The binder covers a mostly helical surface of a phage transcriptional regulator from Arsenophonus, possibly a single domain of that protein. A stretch of largely hydrophobic helical side chains leads to a cluster of aromatic rings, with lysines nearby on the strands and loops.

Target sequence: MQIQIKDIKCGDVFYAVKIDGEFPLFNKFIALSQPTEKQVKVKKYKNGYSTTLQSRWYILFDDYLSAKNYWIKNYLNKQITKTMEHVVYLQNQVKKLNNQDDLE

Starting binder, a 78-residue minibinder: NKKTITLDDILQILEQVRDAVETNDDPEGAKKVARSALRILDNLPPDPKNEGAVKIAKSEAKSFLEKILEDFDGLEDQ

Predicted structure:
């Protein structure tokens, strides 16, 4: 389920998807503090370093599947389409360079 | 009995990975498909007719798949 930052309690595990930006877009965090209205101290589960999460940069979820579905719908499909479009661009460049037998 | 990889093969691999991520509720299933795709990309030499373009496309597909795996790795330490 999507949650708001005020729903987080110190010690909660939650999922965060970046609204915009670069990979990694899909994160699992542990809350290290009570949140303020706009931010909460967190640590990435793997790295052990703490940082401050700004709520305006993320969509937050309390479960994996809700976060995954949001990530797939809003970011993964966009990124894979971009990559596939660049491969198609390469196919077209090969055709322009007189590659007569390469795509059957 | 595939001996080389083409640009069309790379597009199909990317589509298969997308489909696997969308259909697997468990991150381990999706990770397995992405890892398998990386192995195919690493093990099949490029079609010699388009070697340069295939090498570029392989590198970009590999970079994308590694980024997907990085996203899933943050979920694994449970």
């Amino acid at each position: 389920m999507q949650i708001q930052i005020k729903d987080i309690k110190c010690g909660d595990v939650f999922y965060a998807v970046k609204i915009d930006g670069e990979f990694p877009l899909f994160n699992k965090f542990i809350a290290l503090s009570q949140p303020t209205e706009k931010q909460v101290k967190v640590k990435k589960y793997k790295n052990g370093y703490s940082t401050t999460l700004q709520s305006r940069w993320y969509i937050l979820f309390d479960d994996y599947l809700s976060a995954k579905n949001y990530w797939i719908k809003n970011y993964l499909n966009k990124q894979i389409t971009k990559t596939m479009e660049h491969v198609v661009y390469l196919q077209n460049q090969v055709k322009k360079l007189n590659n007569q037998d390469d795509l059957e | 009995n595939k001996k080389t990889i083409t640009l069309d093969d790379i597009l199909q691999i990317l589509e298969q990975v997308r489909d696997a991520v969308e259909t697997n509720d468990d991150p381990e299933g999706a990770k397995k498909v992405a890892r398998s795709a990386l192995r195919i990309l690493d093990n099949l030499p490029p079609d010699p007719k388009n070697e340069g373009a295939v090498k570029i496309a392989k590198s970009e597909a590999k970079s994308f798949l590694e980024k997907i795996l990085e996203d899933f790795d943050g979920l694994e330490d449970q």

All structures and binding effects here come from computation, and none has been measured. Each trial mutates the best binder so far, called the incumbent, and is compared with it.

The binder lays its first and third helices against the target. Both run along the target's helical stretch from L76 to V94, and the end of the third reaches the target's F23, F26 and W71.

What happens when L11R and P27S are made together? The binder's L11, in the first helix, packs against the target's M84, V87 and V88, while P27, in the second, rests on the target's Y64. The pair is predicted to be harmful and is dropped. The arginine keeps only the target's M84, and the serine makes a backbone hydrogen bond to the target's Y64. Other packing on the target's M84, V87 and L65 disappears. A charged side chain probably suits that hydrophobic patch poorly, though the two mutations cannot be judged separately.

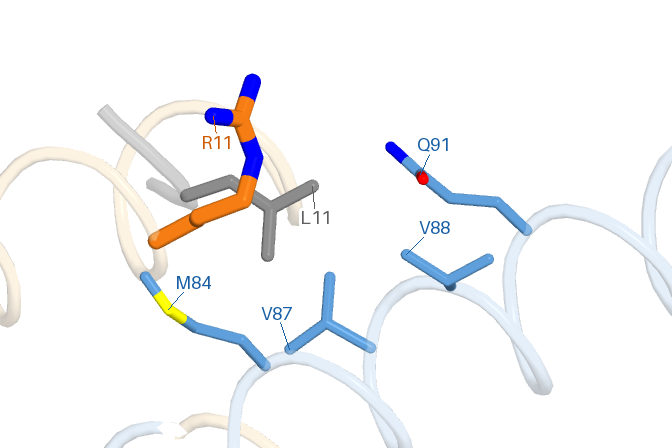
L11R beside the target's M84, V87, V88 and Q91, with the old side chain gray, the new one orange and target residues blue. Dashes in these pictures mark polar contacts in a single prediction; the text follows the consensus of the predictions, so the two can differ.

How does the binder fare with R18Q and D71V? R18, in the first helix, lies against the target's I80. D71, in the third, touches the target's F23, P24, F26 and W71, and hydrogen-bonds to that tryptophan and the backbone of the target's L25. This combination is predicted to be helpful and becomes the incumbent. The glutamine stays on the target's I80 and adds a hydrogen bond to its N77. The valine gives up the hydrogen bonds but packs on the target's P24, F26 and W71, and the binder's E15 now reaches the target's M84. Removing a charge from among aromatic rings may save the cost of stripping away its water, but either mutation could account for the gain.

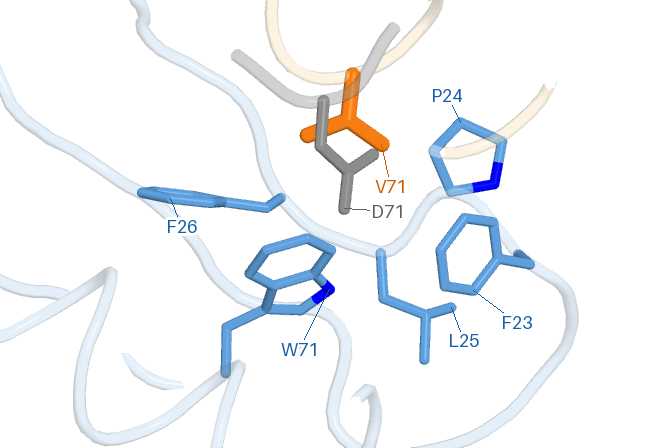
D71V with the target's F23, P24, L25, F26 and W71.

What does V21I do? This first-helix valine packs on the target's I72 and L76, and its backbone hydrogen-bonds to the target's K68. The mutation is predicted to be helpful, so it joins the incumbent. Isoleucine keeps the same partners, and its extra carbon plausibly fills the hydrophobic space more fully. The third helix adjusts too: the binder's F64 gains the target's F23, and the binder's I68 trades the target's L76 for W71.

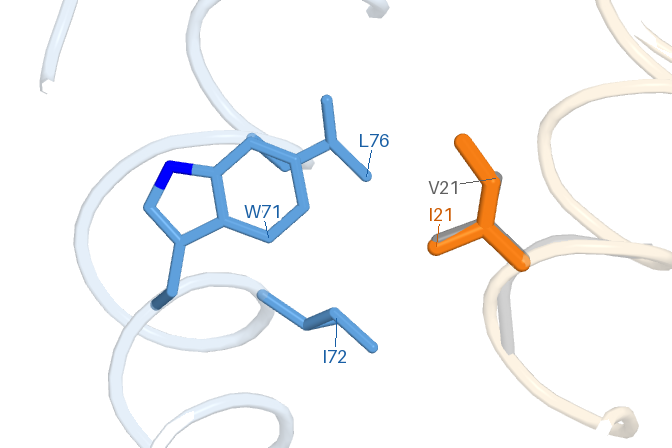
V21I next to the target's W71, I72 and L76.

What follows from F64S? The binder's F64, in the third helix, sits against the target's F23, L76, Q79 and I80. Here the change is predicted to be very harmful, and the phenylalanine stays. Serine hydrogen-bonds to the target's T83 but loses the ring's packing, and the first helix sheds some contacts with the target's I72, I80 and M84. A small polar group likely leaves a hollow that the new hydrogen bond cannot pay for.

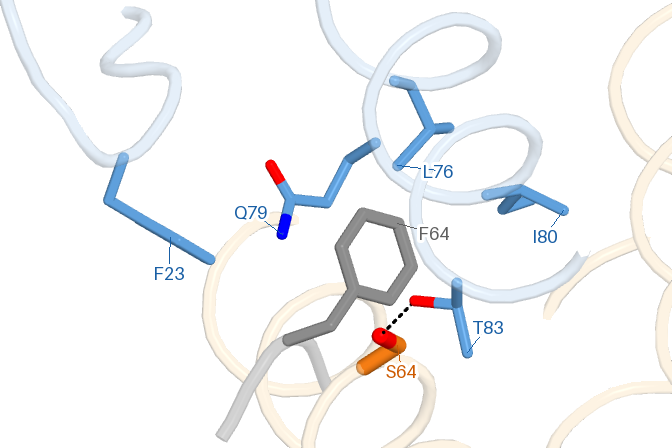
F64S among the target's F23, L76, Q79, I80 and T83.

How does E22I compare? The glutamate, near the end of the first helix, touches the target's I72 and makes a backbone hydrogen bond to its K68. The swap is predicted to be harmless, but with no gain it is not kept. Isoleucine preserves both interactions, which suggests that neither needs the charge.

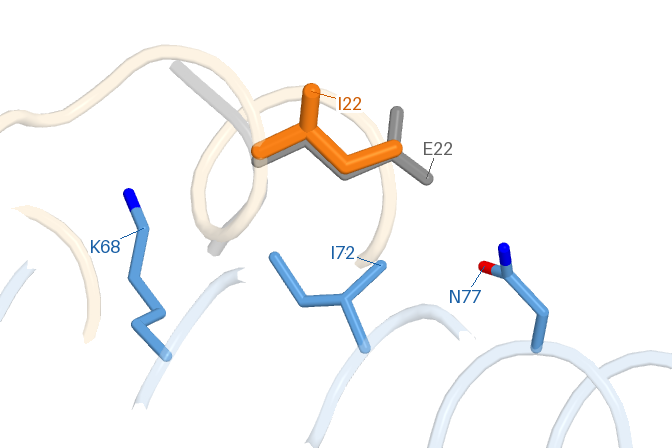
E22I with the target's K68, I72 and N77.

And D25E? This aspartate, in the loop after the first helix, only grazes the target's Y64 and L65. Lengthening it is predicted to make no real difference, and the incumbent stands. Glutamate remains just as peripheral, so its added reach seems to find nothing useful.

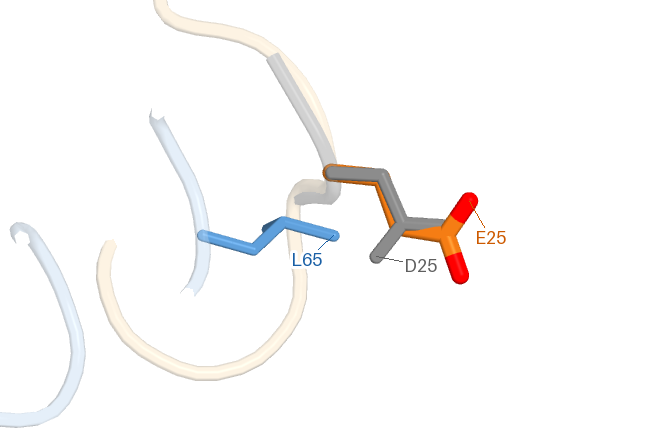
D25E near the target's L65.

What if E22I is paired with E60S? The binder's E22 contacts the target's I72 and K68 as before, and E60, in the third helix, both packs on and hydrogen-bonds to the target's H86. Together they are predicted to be harmless, without displacing the incumbent. The isoleucine again retains its partners. Serine keeps a hydrogen bond to the histidine but not the packing, so a short polar side chain appears to suffice there.

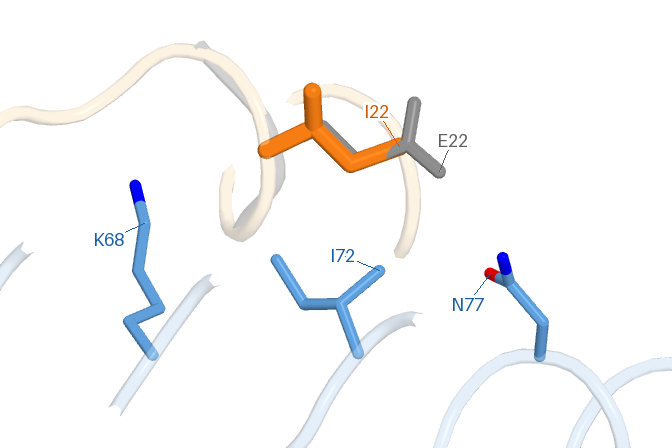
E22I, from the paired trial, with the target's K68, I72 and N77.

What comes of E15Q? The binder's E15 leans from the first helix onto the target's M84. The predicted effect is neutral, and the mutation is left behind. Glutamine has nearly the same shape and makes the same contact, which probably relies on the side chain's carbons more than its charge.

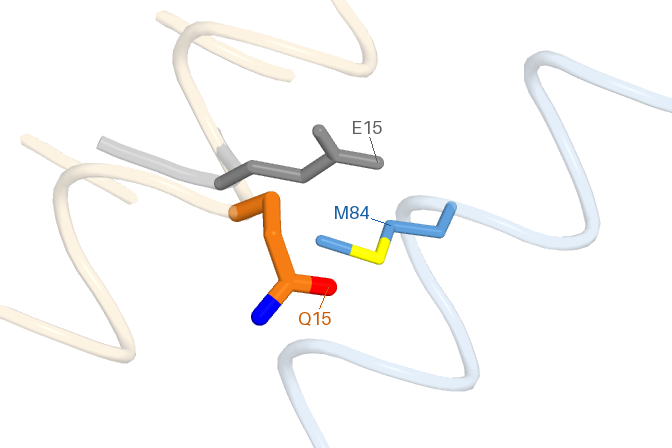
E15Q beside the target's M84.

Where does K67S lead? This third-helix lysine packs against the target's F23. Shortening it is predicted to be harmful, so the lysine remains. Serine has no lasting contact with the target. Lysine's long hydrocarbon stem can cover the face of an aromatic ring, and losing that cover is a likely cause.

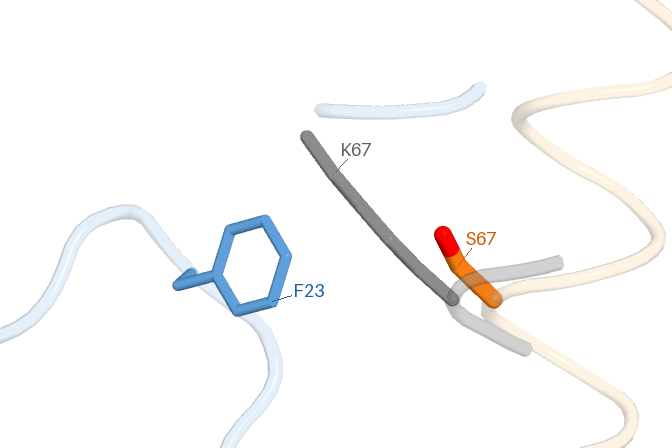
K67S and the target's F23.

What is the effect of L75I? The binder's L75, at the end of the third helix, nestles against the target's Y15, F26, N27 and K28. The exchange is predicted to be harmful and is discarded. Isoleucine keeps the target's F26 and picks up its Y64, but loses the rest. The two side chains are equal in size, so shape is the probable issue: isoleucine branches closer to the backbone and may not reach as well into this site.

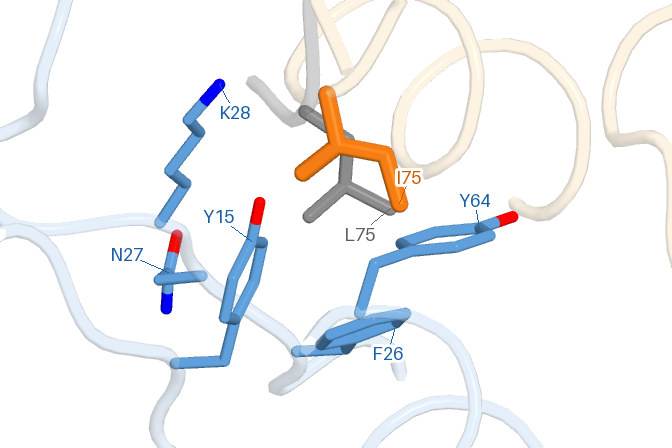
L75I with the target's Y15, F26, N27, K28 and Y64.

What about L75R, replacing the same leucine on the target's Y15, F26, N27 and K28? This one is predicted to be very harmful, and leucine is retained. Arginine finds no stable partner, and the disturbance spreads to the first helix, where the binder's I21 and E22 lose the target's I72. A long, positive side chain presumably fits badly between aromatic rings and a lysine.

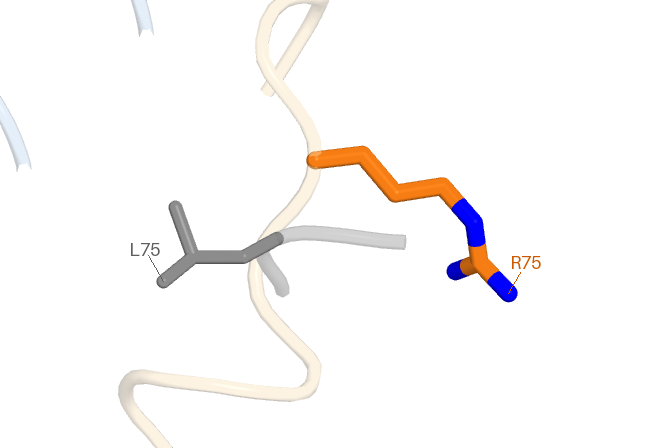
L75R with the old binder laid onto the new pose, and no target residue close enough to be drawn.

How do D8E and E15D work together? Both lie in the first helix, where D8 hydrogen-bonds to the target's Q91 and E15 packs on its M84. The double change is predicted to be harmless, and the incumbent is unchanged. The longer acid at position 8 still bonds to the target's Q91, while the shorter one at 15 only brushes its M84. Both positions seem to tolerate a change in length.

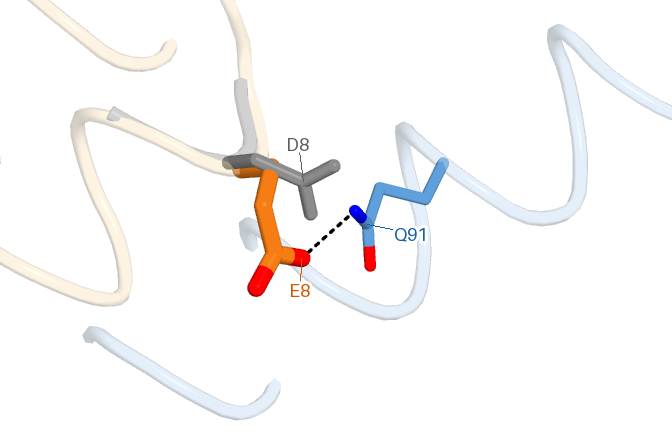
D8E beside the target's Q91.

What does D26T bring? The binder's D26, in the loop before the second helix, makes only glancing contact with the target's Y64. Threonine here is predicted to be helpful and is carried forward. It touches that tyrosine just as lightly, so local contacts do not explain the gain. Farther away, the binder's I68 regains the target's L76, and the binder's D73 forms a backbone hydrogen bond to the target's K46, perhaps reflecting a small shift in how the helices sit.

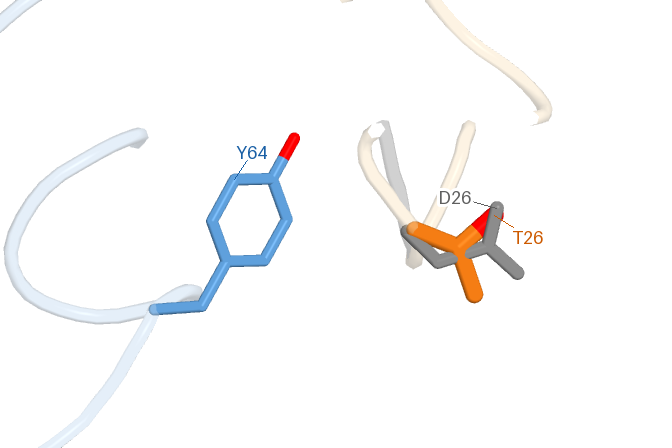
D26T near the target's Y64.

What results from L7R with V33A? L7, early in the first helix, packs on the target's V87, L90 and Q91, while V33, in the second helix, has no regular contact with the target. The two are predicted to be harmful together, and neither is kept. Neither new residue holds on to the target, and the binder's L14 loses the target's I80. Lost leucine packing is a plausible cause, although alanine could also unsettle the binder's own fold.

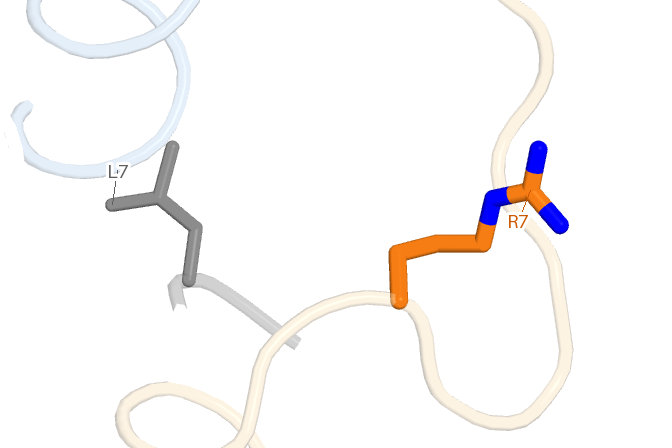
L7R with the old binder laid onto the new pose, and no target residue near enough to be drawn.

How does I68W turn out? The binder's I68, in the third helix, fits against the target's F23, W71 and L76. Tryptophan is predicted to be very harmful, so isoleucine stays. The new ring keeps only the target's L76. The binder's I21, F64 and F72 also lose the target's L76, F23 and Y64, respectively. The ring is probably too bulky and pushes its neighbors out of place.

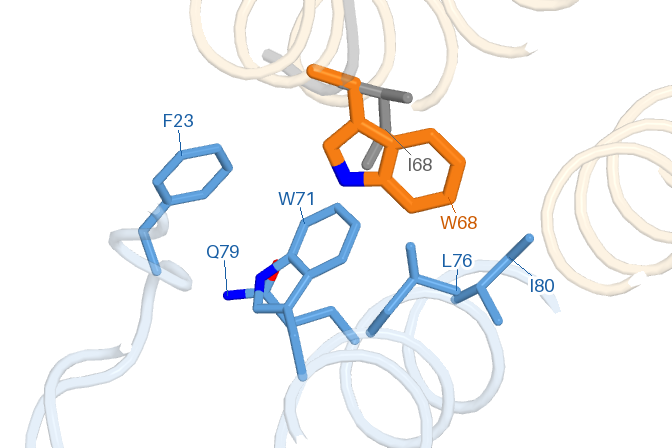
I68W among the target's F23, W71, L76, Q79 and I80.

What happens with F64L and E76S? The binder's F64 packs on the target's F23, L76, Q79 and I80, and the binder's E76, in the tail, forms a salt bridge with the target's K46. The pair is predicted to be harmless but no improvement, and is not adopted. Leucine keeps the target's F23, Q79 and I80 and exchanges its L76 for T83, while serine hardly reaches the lysine. Set beside F64S, this suggests that position 64 needs hydrophobic bulk but not necessarily a ring, although the two mutations could offset each other.

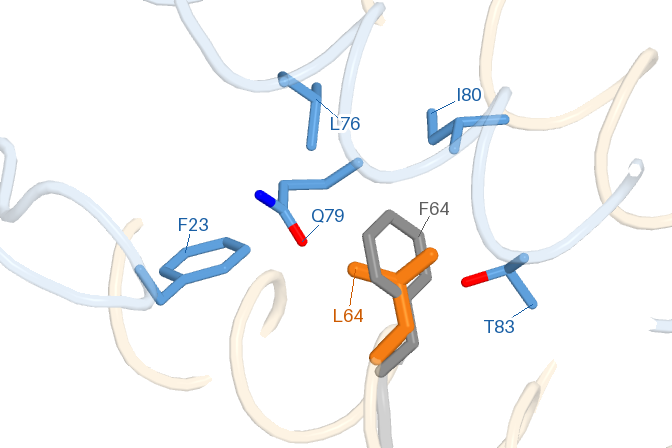
F64L with the target's F23, L76, Q79, I80 and T83.

What do K67R and G74N do? Both sit in the third helix, with K67 on the target's F23 and G74 just skimming its K28 and K46. In combination they are predicted to be harmful, and the incumbent holds. Arginine still packs on the target's F23 and asparagine stays at the margin, but the binder's I68 loses the target's F23. The contacts explain little beyond that, and neither mutation can be singled out.

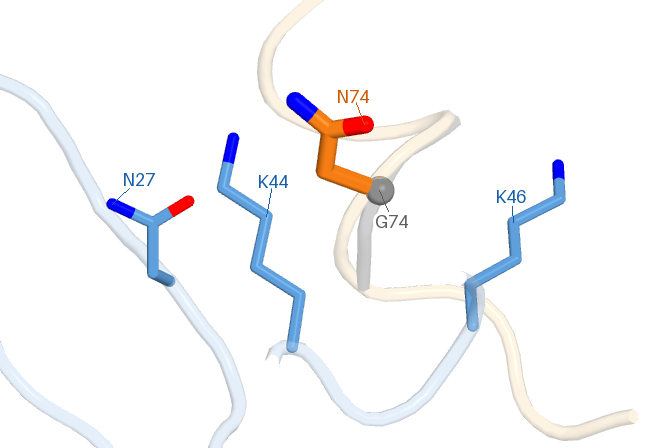
G74N near the target's N27, K44 and K46.

The best design overall carries R18Q, V21I, D26T and D71V. It is predicted to be a much better binder than the start, and its interface is modelled with confidence.

Final sequence: NKKTITLDDILQILEQVQDAIETNDTPEGAKKVARSALRILDNLPPDPKNEGAVKIAKSEAKSFLEKILEVFDGLEDQ

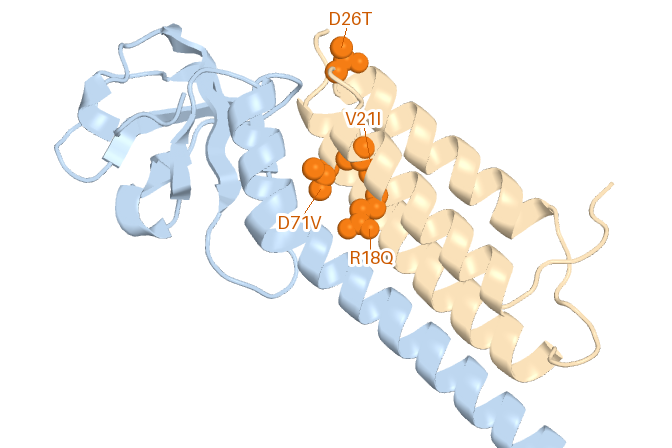
The whole final complex, with the target pale blue, the binder pale orange and side chains that differ from the start as orange spheres.

Against this target, the predictions favor well-fitted hydrophobic side chains on the binder's first and third helices. The clearest preferences are isoleucine at 21 against the target's I72 and L76, phenylalanine or possibly leucine at 64 over its Q79 and I80, isoleucine at 68 against its F23, W71 and L76, and leucine at 75 beside its Y15 and F26. Lysine at 67 is favored over serine for covering the target's F23. Threonine at 26 is favored for reasons that remain unclear.

Evidence from paired mutations also supports leucines at binder positions 7 and 11 along the target's M84 to Q91, and glutamine at 18 together with valine at 71. Positions 8, 15, 22, 25 and 60 accept the substitutions tried. The predictions argue against arginine in place of the interface leucines, serine at 64, tryptophan at 68, and even the change in branching from leucine to isoleucine at 75.